# Reading a nanobody interface, one side chain at a time

The starting design is a nanobody that rests all three CDR loops against a putative restriction endonuclease domain-containing protein from Cyanobacteriota.

Starting design: QVQLQESGGGLVQAGGSLRLSCTTSGFTFDTLWMSWFRQAPGEEREFVGEIYIVTDVPRYADSVKGRFTISRDNAKNTFYLQMNSLKTEDTAVYYCARSNRARQGYSADGADPWGQGTQVTVSS

Target: MVTQLQSPDKSNIIYPDDNGEPMSDNTEQFRLIVWLKENLELLFANVANVFVAGNLLWYPVEGNNKISQAPDAMVVFGRPKGYRGSYQQWNEDNIAPQVVFEIWSPGNRLTPMIQKFKFYERYGVEEYYLFDPQTLELTGWQRVEEELEAIEQIDGWISPRLGVRFGLSETGLEMFGPSGEPFVSFVELAQLIQQAETRAQQAELRVQQAEEQVQQAESLLEQERSRSQALELRLREMGIDPNEL

In silico complex, binder last:
């Protein structure tokens, strides 16, 4: 009996949403991934065709579910927001993510890191940023033609796609939006909102007090105007021209 | 295809003001930055400033910071360069350009297309 071998039909290939690997290896890596994804989401919240994702599997090649990576964070200009189980590039107008971030963890090894770099270079990533929270080192690459080339001065670098400025401090990675506002944690954002609300309330009180002072001054002015008019009339009745005093 | 047209140039005395306009035919999502450059005779194009159209945030070259202001009017598809406290060194042909990058340094790399340019002449 001869067993017939069939080539898989492209329509029958399954593209899993999960590659069986953890989303992050430790609490610091997870914190940074969340921090990146949420601030990038906020930066582009009002821009319909910028898709931001964390740990989403990216399949660049139709028909081959063995070619995939899940960037810790990725940004795709030209694609709408919304749900995806995975990023299947042929269903996304064949648009590759342009900006990718990786947060290095102690479990990462050199060989998988080189494989990620080669993957991003091969499949059209324009900007690749790798942060190591243990050494506090940020490495970036920018596409020049078909190659990702190292960014010589990463501290102070402004992402061409994102408009985000990178900074390095004694405490780690800092990032600033195009307005110069820092990327913040959720707790920091809540504190900034409360401070802004407090300032707004104080400004409203100052306006209210100023309006009351203007109303009082206008009342006093009208009172003096009435008094002056009465005195002027009385002087004229006495035959005195007030303008000759 | 994005098309750009500058206007508003002219002759002005030092210390004066002038407002340039750049009218665009539209934007694609790949148009993330709009820039102003200038070119004096015999010199390379010099970055003046840019605006990130996604968030309407401008940035300026050090030589013009505090004197020049970039703004945008989406309803009119128009960018503006308000130039105050003009100096004779500001004499140049001013160009607006589309760009897909906010580059460190003041390079013209990645700026395409360009407008036709408008002459600004500052007399002493």

Every structure here, and every gain, loss or tie, is a computed estimate rather than a measurement. Residues are numbered sequentially along each chain, not by an antibody scheme.

The binder's CDR1 lies by target F77 and the loop carrying P160 and R161. CDR2 covers a hydrophobic patch including target F44, V47 and P178, while CDR3 reaches target strand residues Q142, W157 and I158.

## CDR2 and the hydrophobic patch

What happens when binder Y52E exchanges a ring for an acid?

Result: Predicted binding is greatly reduced. Y52 rests against target F44, L162 and P178 and hydrogen-bonds to the R161 backbone, whereas the variant cannot be placed reliably. A charge is probably costly in such nonpolar surroundings.

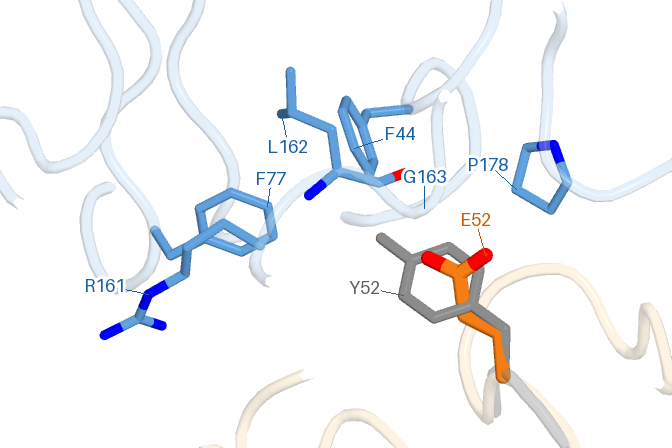
Y52E laid onto the earlier design's pose, with the old side chain gray, the new one orange and target residues including F44, R161 and L162 blue. These views use one predicted model apiece and draw its polar contacts as dashes; only those that persist from model to model count as bonds in the text.

Would a nonpolar replacement, binder Y52V, fare differently?

Result: It is predicted to bind far worse than the start. No dependable pose emerges. Valine presumably lacks the reach to fill the ring's space, and it has no hydroxyl to offer.

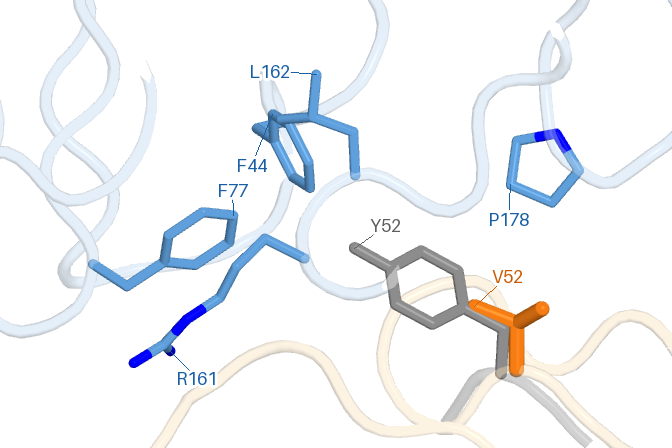
Y52V among target F44, F77, R161, L162 and P178.

What about a longer, more flexible side chain nearby, with binder V57M?

Result: Predicted binding is weaker, so the start remains the best design so far. V57 lies against target P178 and S179. Methionine may be too long there, though its placement is too uncertain to tell.

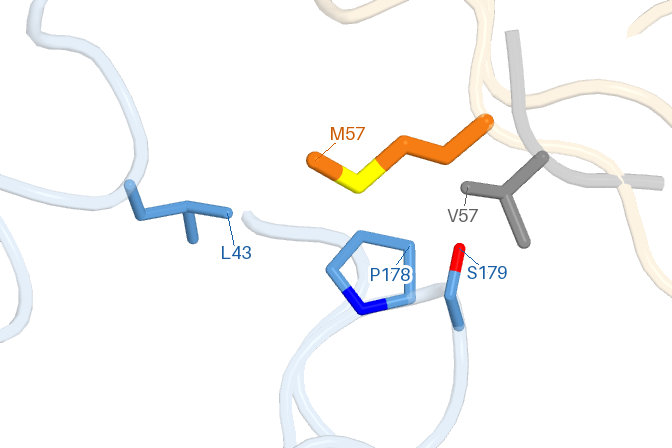
V57M beside target L43, P178 and S179.

## The flanks of CDR3 and CDR2

Does it matter if binder G105E adds a charged side chain to CDR3?

Result: Predicted binding is improved, and E105 is carried forward. Neither residue touches the target consistently, and binder L32 loses its contact with target F77, so the contacts do not explain the gain.

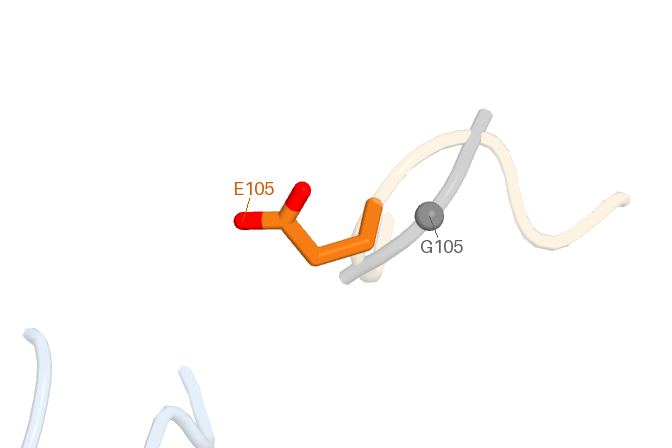
G105E with the old binder laid onto the new pose and no target residue close enough to draw.

Can the binder take one extra carbon, as in V57I?

Result: The variant is predicted to bind far worse than the best design so far. Valine's fit against target P178 and S179 gives way to an unreliable pose. Together with methionine, this suggests little spare room.

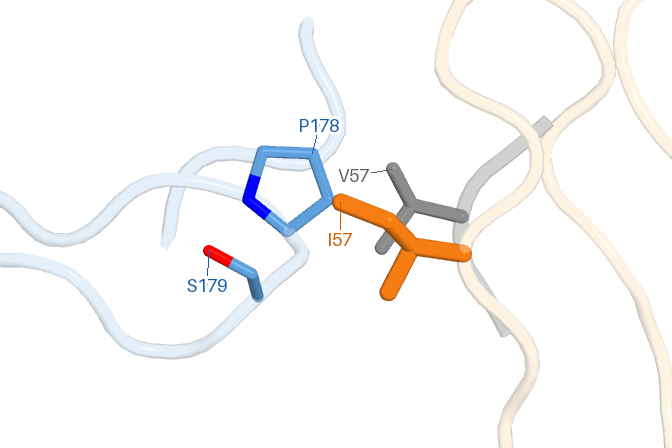
V57I next to target P178 and S179.

How does an aromatic ring compare with the new acid, in binder E105Y?

Result: Predicted binding is essentially unchanged, and E105 stays. Tyrosine finds no lasting contact either, while binder Q104 loses its hydrogen bond to the target I158 backbone. The earlier gain therefore seems not to require a negative charge.

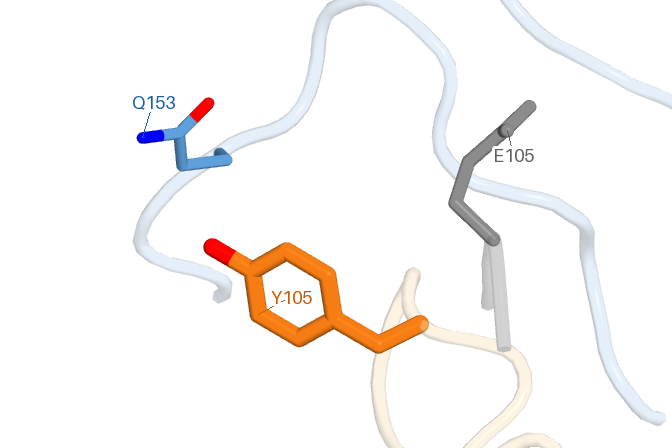
E105Y near target Q153.

What follows when binder T55L trades a small polar side chain for a larger nonpolar one?

Result: Predicted binding is stronger, and L55 joins E105 in the best design so far. Threonine touches only target F44, but leucine also reaches L43 and P178. Covering more of this hydrophobic surface is the likely benefit.

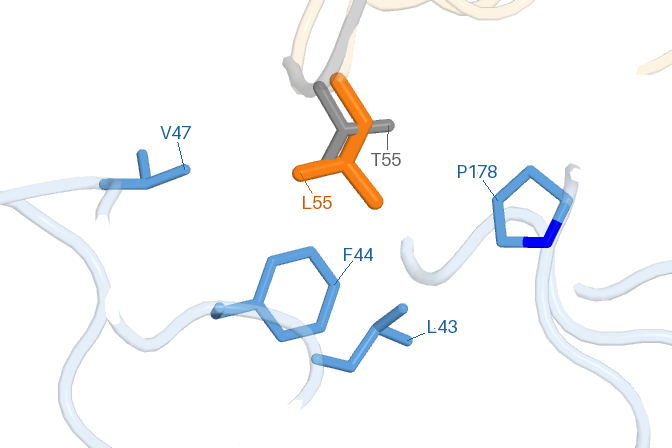
T55L with target L43, F44, V47 and P178.

## CDR3 and CDR1 along the target's strand and loop

Does a similar polar-to-nonpolar replacement, binder Q104I, suit CDR3?

Result: This step leaves predicted binding about level, so Q104 remains. Isoleucine keeps target W157 and adds Q153, but gives up the packing and backbone hydrogen bond with I158. Binder R101 also leaves target P160. The gains and losses may offset each other.

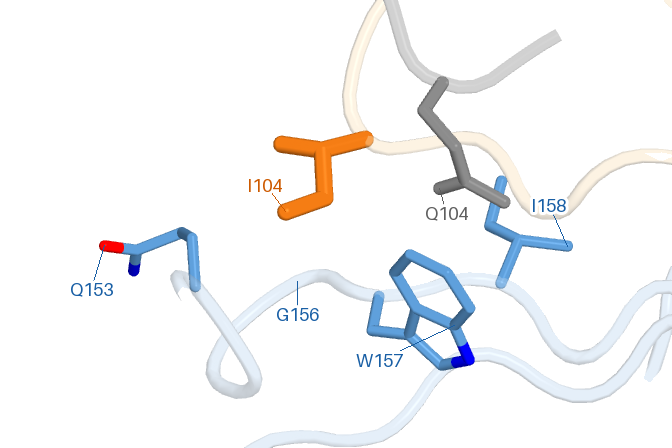
Q104I alongside target Q153, G156, W157 and I158.

And if binder N100Q lengthens an amide side chain?

Result: Predicted binding is much the same, and N100 is kept. Asparagine only grazes target P160, and glutamine has no steady partner. Binder Q104 loses its hold on target I158, which hints that this interaction is dispensable.

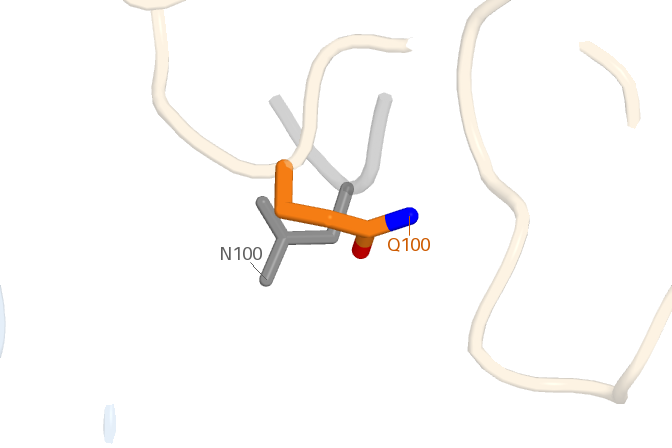
N100Q, with no target residue near enough to be shown.

What does binder W33R do by putting a flexible cation in place of a broad ring?

Result: Predicted binding is much weaker. W33 lies against target I158 and G163 and hydrogen-bonds to the P160 backbone; the variant has no trustworthy pose. Arginine can donate hydrogen bonds too, so the ring's shape and nonpolar face probably matter.

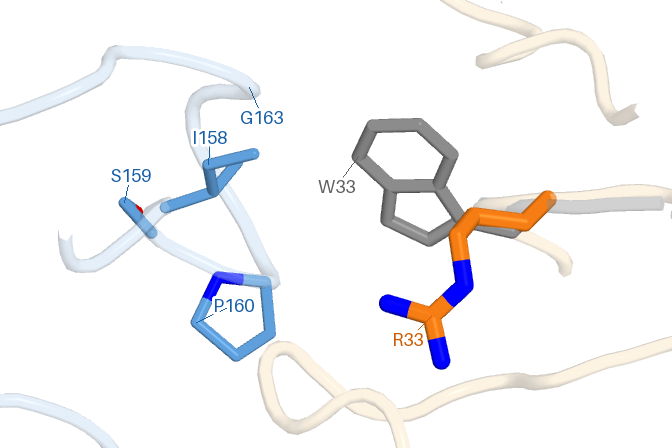
W33R laid onto the earlier design's pose, by target I158, S159, P160 and G163.

How much changes when binder D30N removes a charge but keeps the shape?

Result: Predicted binding is about unchanged, and D30 stays. The salt bridge to target R161 becomes a hydrogen bond, and binder Q104 again lets go of target I158. The charge pairing appears to add little.

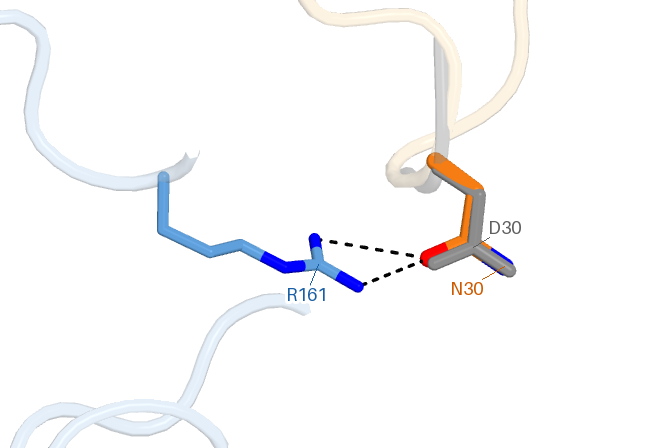
D30N with target R161.

## The patch around target F44

Can one aromatic residue stand in for another, in binder Y52W?

Result: Predicted binding is sharply reduced. In the best design so far, Y52 nestles among target F44, R161, L162, G163 and P178, hydrogen-bonding to the R161 and L162 backbones. Tryptophan yields no reliable arrangement. With glutamate and valine also disfavored, the site seems to need tyrosine's particular size and hydroxyl.

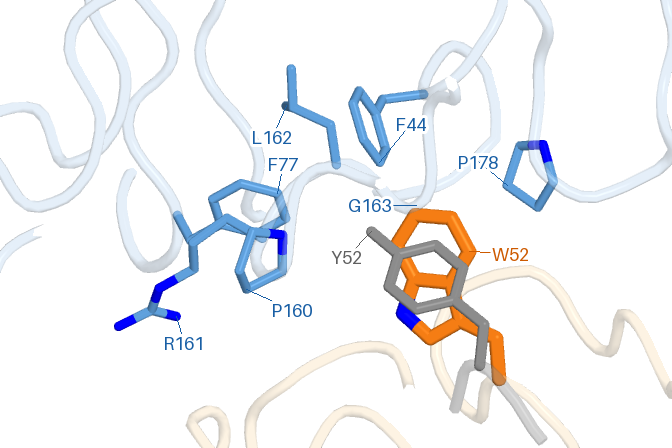
Y52W amid target residues including F44, R161, L162 and P178.

What if binder L55Y brings a ring to the same patch?

Result: This variant is predicted to bind far worse. Leucine sits against target L43, F44 and P178, but with tyrosine the pose is uncertain. Its bulk or polar tip may be hard to accommodate.

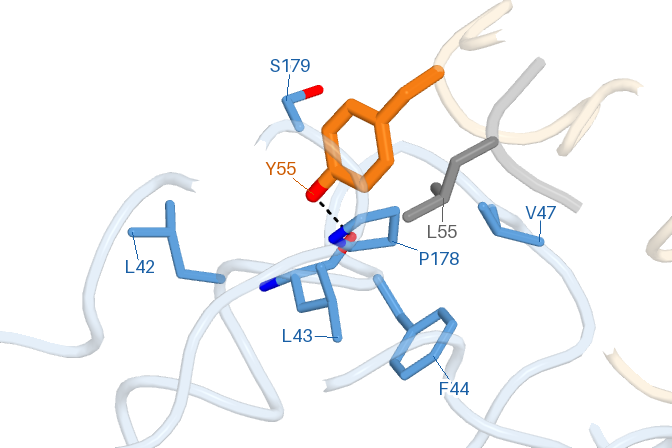
L55Y with target residues including L43, F44, V47 and P178.

## CDR3 beside target Q142

What comes of removing a methyl group, with binder A102G?

Result: Predicted binding is greatly improved, and G102 is kept. Alanine's packing against target I158 gives way to a hydrogen bond from the glycine backbone to target Q142. Binder R103 gains a backbone-to-backbone hydrogen bond with target I158, and binder L32 and W33 settle against target P160. Meanwhile, binder F29, R101 and Q104 lose contact with target G78, P160 and W157, respectively. Glycine's small size and flexibility plausibly let the loop pair with the target strand.

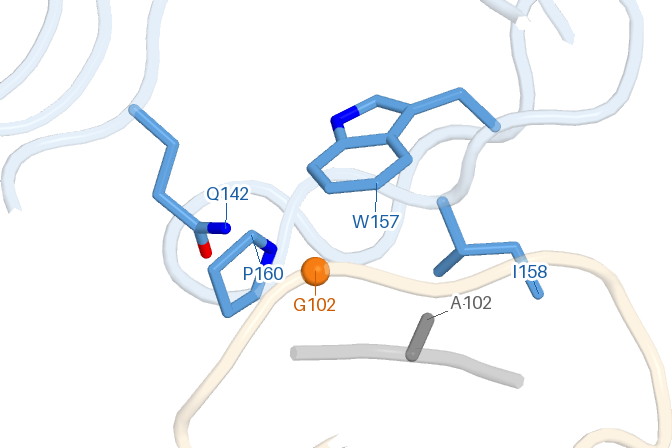
A102G with the old binder laid onto the new pose, near target Q142, W157, I158 and P160.

## The whole interface

The best design overall combines T55L, A102G and G105E. It is predicted to bind far better than the start, with a confidently modelled interface.

Final design: QVQLQESGGGLVQAGGSLRLSCTTSGFTFDTLWMSWFRQAPGEEREFVGEIYIVLDVPRYADSVKGRFTISRDNAKNTFYLQMNSLKTEDTAVYYCARSNRGRQEYSADGADPWGQGTQVTVSS

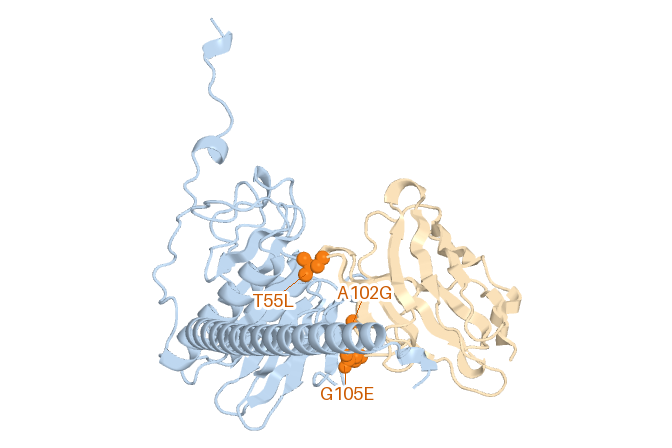
The final complex, with the target pale blue, the binder pale orange and side chains that differ from the start as orange spheres.

So what does this target want? The predictions favor binder W33 and Y52 as anchors, rings that both pack against the target and hydrogen-bond to its backbone. On the hydrophobic patch they favor aliphatic side chains of matched size, leucine at binder position 55 and valine at 57. In CDR3 they favor glycine at 102, with the loop's backbone meeting target Q142 and I158, and glutamate over glycine at 105, where tyrosine does about as well as glutamate.

Binder positions 30, 100 and 104 each tolerate the replacement tried, though before G102 is present. The choices to avoid, by these predictions, are a charge in place of either anchor, valine or tryptophan at 52, tyrosine at 55, and the larger methionine or isoleucine at 57.